The target is a rhodanese domain-containing protein from Pseudomonadota.

Target sequence: MSDKILHELSPTEVKAKMDAGEVVVIDVREPREYGAERIPGAFNFPLSTFDASALPTGGKPVILHCGVGKRSAMAAQKCFDGGAAEATHMAGGLGEWKQAGLPLIVTDPETGQPELKG

Starting nanobody, numbered sequentially: QVQLVESGGGMVQPGGSLRLSCAASGFSGRILFDSWVRRAPGKGPEWVSDIDDDGGDTYYADSVKGRFTISRDNAKNTLYLQMNSLKPEDTALYYCVKANLESGRMRHSWGQGTQVTVSS

This is the structural model for those sequences.
């Protein structure tokens, strides 16, 4: 089995699954990126220190995401290296999430105050 | 036809430098990321470095951090590995690897490898 399955979900599909409580969304961007803007309810597990065995699944399927969908594919590979047969990420990452007008927490860099947008 | 062609290997003294290249052609599906992987004599594959081919984010194995730099030239569809301060333990066959997504499957395409030998 040389190939592994990487499922892609659109931002709208991810939003629906989050609203239903069906998934855990993992943001693999660096902490500075996550702190500046992020999906409400997503957890930050930076790719730079990513450990697939430590993912906080809580018994739910994990959806990985990043800015554009490339770093989350790298994170999926780390999951495959750890023995997973399948992984799921959000196609287009945060970029497509924002284009779809979906909710986003944005932090004012001067005041440090988070605001919900979308 | 998927083709990956590595070049730039050779023999070099400890402390020396080499720059590897990997020219890519013939891919179908969507490219996700590029990697360098090496295989030392008598050992299995060892991951060296990843690069996000759209955003330039890079990641390195601890054994090469600070000495190796992965990069790419998108106009030429070419992946590079700049190797500085080379050590005898860097001796290996170096492969470029592309991960692409095709019909929900992450596939890995490998070149034939380019030999790097570090010895006095």
């Amino acid at each position: 089995m040389s190939d592994k399955i990487l499922h892609e979900l659109s931002p709208t599909e991810v939003k629906a699954k989050m609203d239903a409580g069906e998934v855990v969304v993992i943001d693999v961007r660096e902490p500075r990126e996550y702190g500046a803007e992020r999906i409400p309810g997503a957890f930050n597990f930076p790719l730079s220190t990513f450990d697939a065995s430590a993912l906080p699944t809580g018994g739910k399927p994990v959806i990985l995401h990043c800015g554009v969908g490339k770093r989350s594919a790298m994170a999926a590979q780390k999951c495959f290296d750890g023995g997973a047969a399948e992984a799921t990420h959000m196609a287009g990452g945060l970029g497509e999430w924002k284009q779809a007008g979906l909710p986003l927490i944005v932090t004012d860099p001067e005041t440090g105050q988070p605001e919900l947008k979308g | 036809q998927v083709q990956l062609v590595e070049s730039g290997g050779g023999m070099v003294q400890p402390g020396g430098s080499l720059r590897l290249s990997c020219a890519a052609s013939g891919f179908s599906g969507r490219i996700l990321f590029d990697s360098w992987v090496r295989r030392a004599p008598g050992k299995g594959p060892e991951w060296v470095s990843d690069i996000d081919d759209d955003g330039g984010d890079t990641y390195y194995a601890d054994s090469v951090k600070g000495r190796f730099t992965i990069s790419r030239d998108n106009a030429k569809n070419t992946l590079y590995l700049q190797m500085n301060s080379l050590k005898p333990e860097d001796t290996a066959l170096y492969y470029c690897v592309k991960a692409n997504l095709e019909s929900g499957r992450m596939r890995h395409s490998w070149g034939q490898g380019t030999q790097v030998t570090v010895s006095s």

All structures and binding effects described here are computed predictions, not measurements.

What does D53E do to the nanobody, whose D53 in CDR2 forms a salt bridge with target K70?

Result: The design scores below the template (the best design so far, here the starting one) and has no reliable pose. The charge is unchanged, so glutamate's extra length may be the problem.

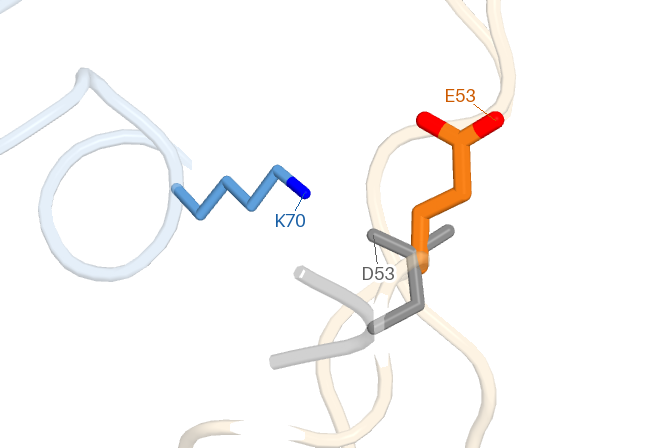
D53E beside target K70, with the old side chain gray, the new one orange and target residues blue. Each close-up shows one of several predicted models, with close polar atoms joined by dashes; the text follows the consensus of the predictions, so the two can differ.

What about D34L, G104R and H108N together? Binder D34 has no consistent contact, G104 makes a backbone-to-backbone hydrogen bond with target L6, and binder H108 hydrogen-bonds to target Q77.

Result: The design scores about level with the template, which stays. Both bonds persist, and R104 adds one to target H7. Losses elsewhere, including binder I31's bond to target K70, may offset that gain.

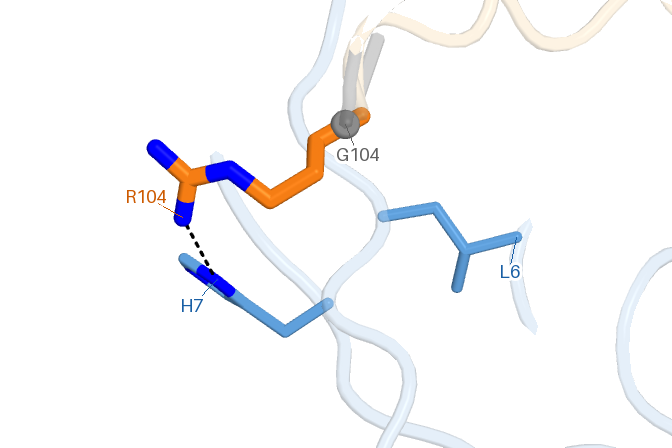
G104R with target L6 and H7.

How does Y59H fare, given that this CDR2 tyrosine rests against target L47, S48, R71 and M74?

Result: It is a poorer predicted binder, and its placement is uncertain. A smaller, more polar ring probably covers the greasy leucine and methionine less well.

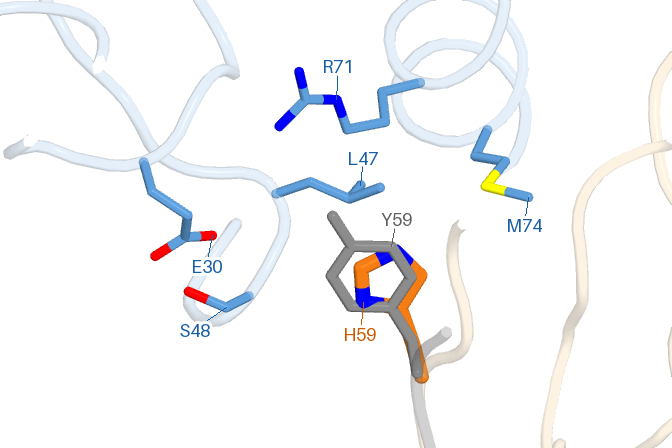
Y59H among target E30, L47, S48, R71 and M74.

In CDR3, M106 pairs its backbone with target K4 and nestles against target A73, Q77 and F80. What happens with M106W?

Result: The design scores far below the template, with no dependable pose. Methionine can bend to fit a helix surface where a bulky, rigid indole likely cannot.

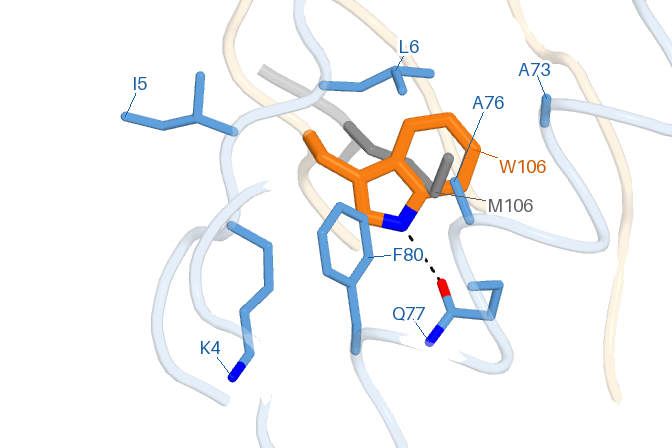
M106W with target K4, I5, L6, A73, A76, Q77 and F80.

What if D34L and G104R come with H108F? In the template, D34 has no steady partner, while G104 and H108 hydrogen-bond to target L6 and Q77, respectively.

Result: This is a far poorer predicted binder that cannot be placed reliably. It differs from the earlier triple mutant only in having phenylalanine rather than asparagine at 108, suggesting that a large nonpolar ring is unwelcome beside target Q77.

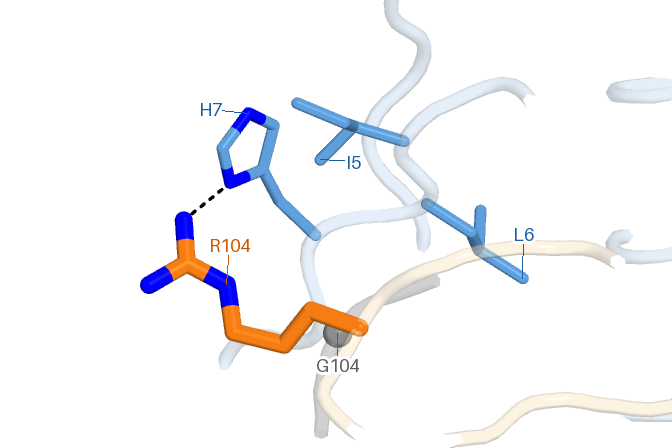
G104R alongside target I5, L6 and H7.

How do D53T, D54N and H108A combine? Binder D53 pairs with target K70, binder D54 has no regular contact, and H108 hydrogen-bonds to target Q77.

Result: Predicted binding is about unchanged, and the template stays. The nanobody shifts: T53 only grazes target K70, A108 rests on target Q77, and binder D57 loses its salt bridge to target R71. New packing of binder L32 and M106 against target L6 may compensate.

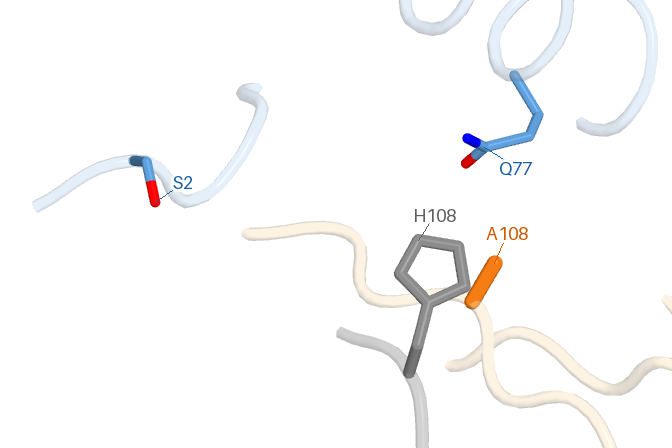
H108A near target S2 and Q77.

What does M106Y do in place of the methionine lying against target A73, Q77 and F80?

Result: It scores below the template and leaves the pose in doubt. The drop is smaller than with tryptophan, consistent with a site that has limited room for rings.

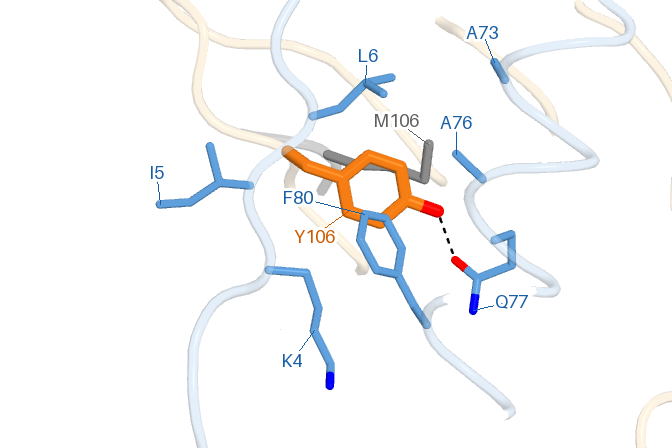
M106Y amid target K4, I5, L6, A73, A76, Q77 and F80.

In CDR1, I31 hydrogen-bonds through its backbone to target K70. Does I31V matter?

Result: The design roughly ties with the template and is not kept. V31 only brushes target K70, so neither the bond nor the extra carbon seems decisive.

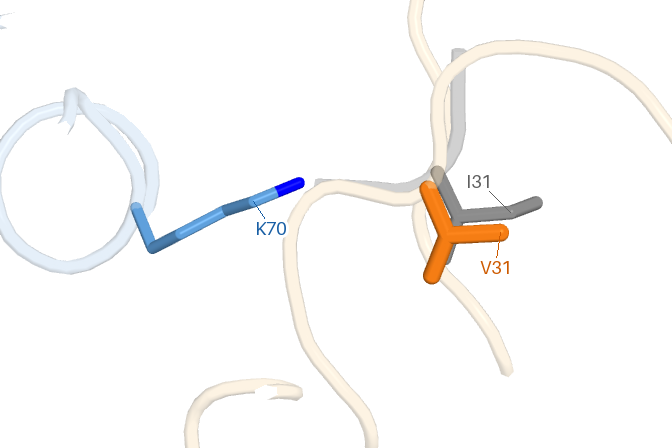
I31V next to target K70.

What comes of F33M, D54Q and M106W? Binder F33 covers target A73, M74 and Q77, next to the binder's M106 on the same helix, while binder D54 lacks a steady contact.

Result: The trio scores far below the template, without a trustworthy pose. M106W alone also causes a large drop, so the other mutations' effects are unclear.

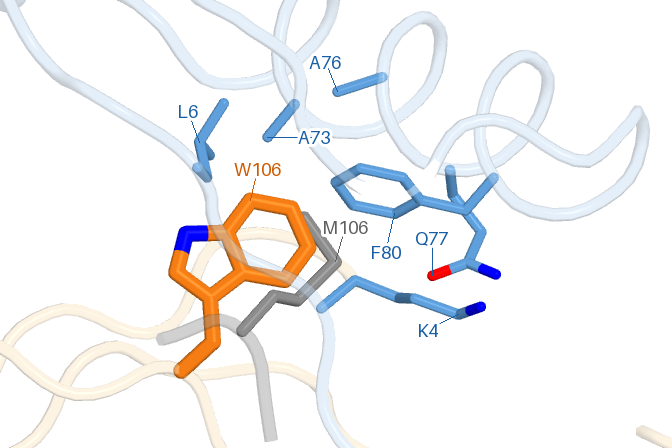
M106W, overlaid on the template's pose, with target K4, L6, A73, A76, Q77 and F80.

Binder D54 makes no lasting contact with the target. What does D54Y change?

Result: It gives a poorer predicted binder with an unsettled pose. The contacts do not explain why.

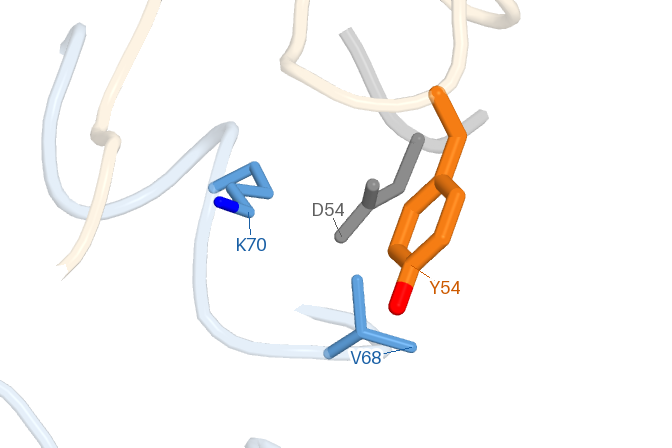
D54Y, overlaid on the template's pose, near target V68 and K70.

How does D53Y fare in place of the aspartate that pairs with target K70?

Result: The design scores far below the template, and no clear pose emerges. Lost charge is probably not the whole story: glutamate also scores lower, while threonine is tolerated in a combination. The position seems to prefer short side chains.

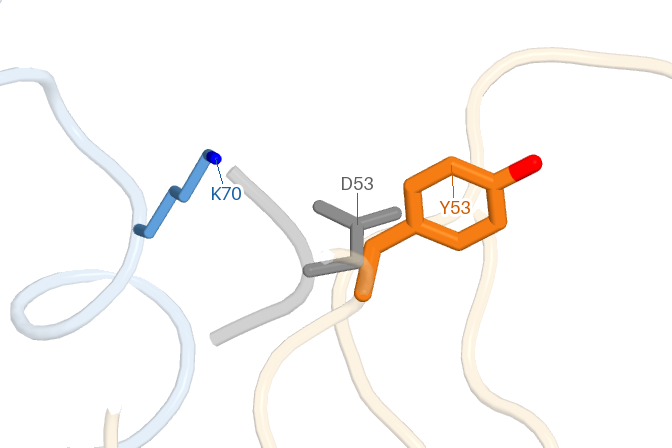
D53Y beside target K70.

Binder D50 sits against target M74. What is the effect of D50Q?

Result: This is a poorer predicted binder whose position is unresolved. The longer glutamine may crowd the methionine, though the missing charge could also matter.

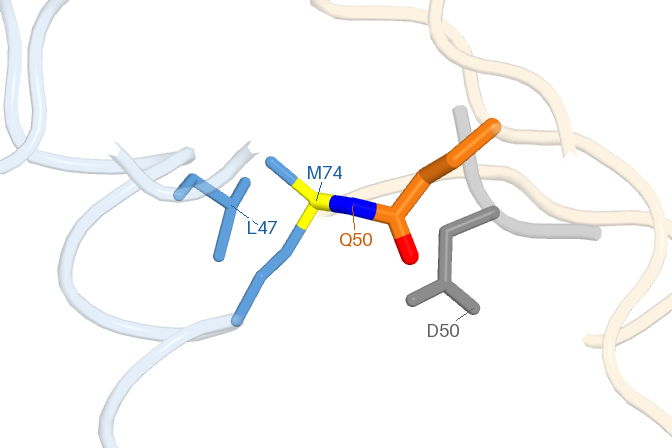
D50Q with target L47 and M74.

What about D50L, D52L and Y59Q in CDR2? The aspartates touch target M74 and K70, respectively, and the tyrosine spans target L47, S48, R71 and M74.

Result: Together they score below the template, with no convincing pose. Losing a broad ring and two negative charges near basic target residues could be responsible, but no mutation is isolated.

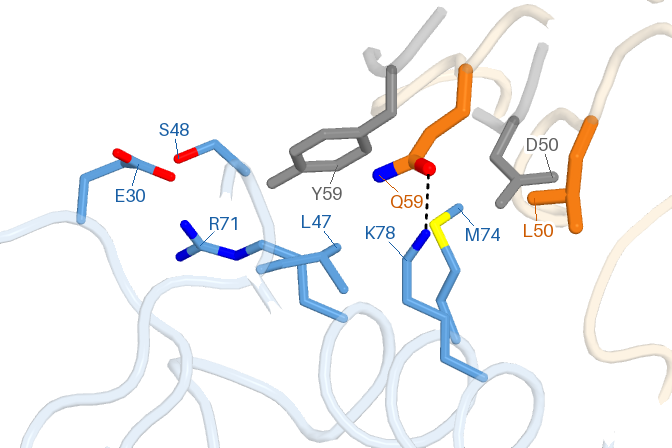
Y59Q and D50L among target E30, L47, S48, R71, M74 and K78.

What do L32F, I51T and M106Q do together? Binder L32 leans on target A73, binder I51 skims target M74, and M106 meets target A73, Q77 and F80.

Result: They make a far poorer predicted binder of uncertain orientation. Polar glutamine may suit the patch around target F80 poorly, though either other mutation could contribute.

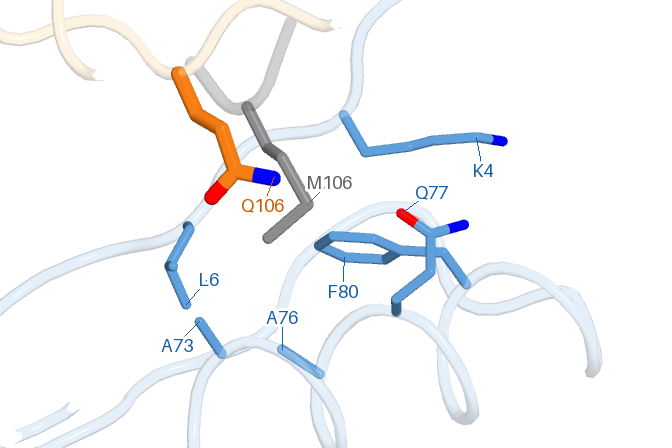
M106Q, overlaid on the template's pose, with target K4, L6, A73, A76, Q77 and F80.

How does G104R behave alone, replacing the glycine whose backbone pairs with target L6?

Result: It scores on a par with the template and is not carried forward. The backbone bond remains and arginine adds no steady contact, which may explain the tie.

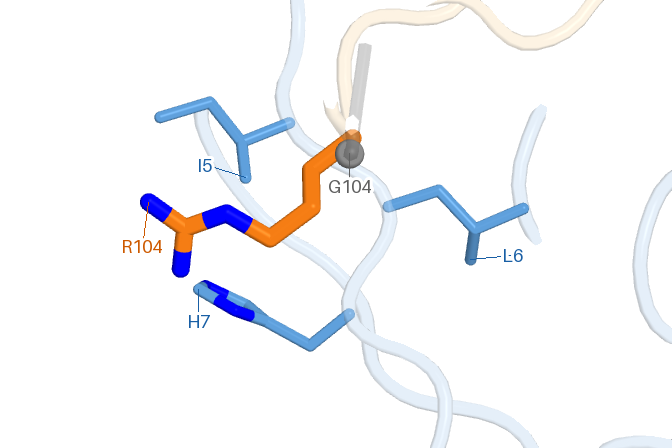
G104R by target I5, L6 and H7.

What follows from R30E, F33W and Y59F? Binder R30 forms a salt bridge with target E8, and binder F33 and Y59 both touch target M74 and residues around it.

Result: The design scores far below the template and lacks a reliable pose. R30E would put like charges together, but a larger ring at 33 or the lost hydroxyl at 59 might matter as much.

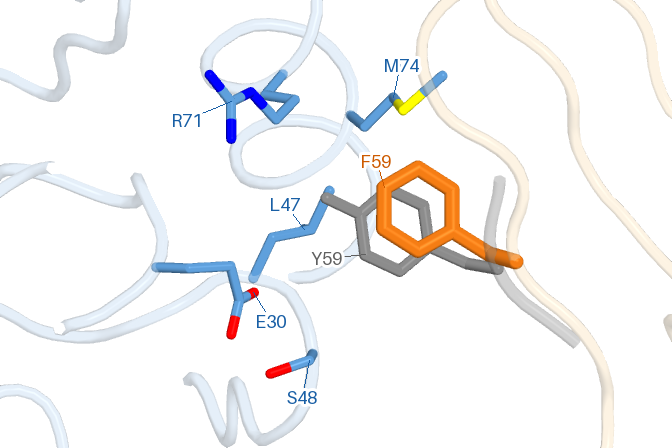
Y59F with target E30, L47, S48, R71 and M74.

How do I31D, T58A and G104N fare? The backbones of binder I31 and G104 bond to target K70 and L6, respectively, while binder T58 has no consistent contact.

Result: This design scores far above the template and replaces it, carrying all three mutations forward. Both backbone bonds persist and A58 has no steady partner, so the contacts do not explain the gain. D31 may be attracted to the positive target K70, but no single mutation can take the credit.

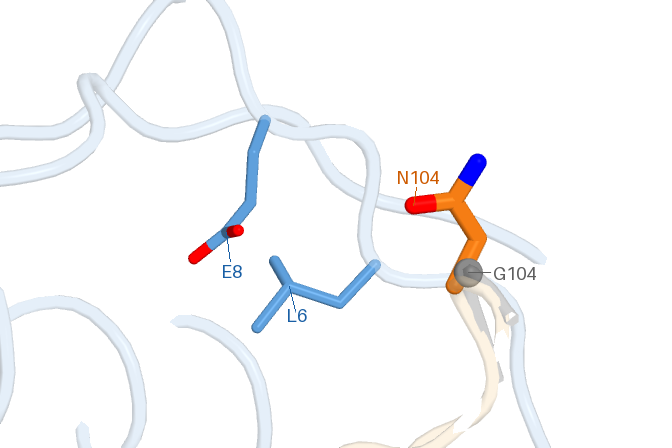
G104N near target L6 and E8.

On this template, what does H108N do in place of the histidine that hydrogen-bonds to target Q77?

Result: It is a better predicted binder and becomes the template. N108 keeps the bond, while binder M106 trades contact with target A73 for target L6. A compact amide may fit more comfortably here. Still, the same mutation and trade bring no net gain alongside D34L and G104R, so the benefit seems to depend on context.

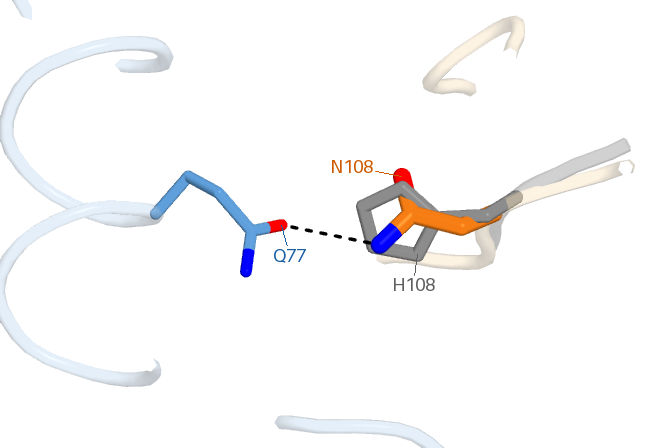
H108N beside target Q77.

The best design overall carries I31D, T58A, G104N and H108N. It is a far better predicted binder than the starting nanobody, and its interface is modelled with confidence.

Final sequence: QVQLVESGGGMVQPGGSLRLSCAASGFSGRDLFDSWVRRAPGKGPEWVSDIDDDGGDAYYADSVKGRFTISRDNAKNTLYLQMNSLKPEDTALYYCVKANLESNRMRNSWGQGTQVTVSS

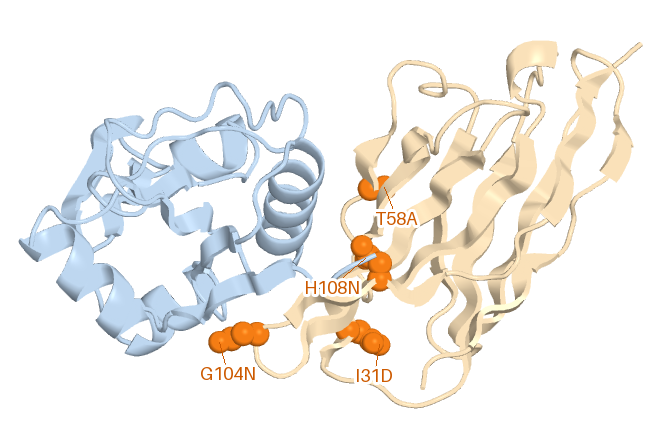
The final complex, with the target pale blue, the binder pale orange and the mutated side chains as orange spheres.

The predictions favor a binder whose CDR3 runs along the target's N-terminal strand, with the backbones of N104 and M106 bonded to target L6 and K4. Binder R30 and R107 meet the acidic target E8 and D3 at either end, and binder L101 and R105 add packing. Against the target's helix, the preferred side chains are a flexible methionine at binder position 106 and a small hydrogen-bonding asparagine at 108, while binder L32, F33 and Y59 cover the surface around target A73 and M74.

Near the basic target K70 and R71, the predictions favor short, acidic side chains: the best binder has aspartates at 31, 50, 52, 53 and 57. They disfavor aromatic rings at binder positions 53, 54 and 106, phenylalanine at 108, longer side chains at 50 and 53, and replacing the tyrosine at 59.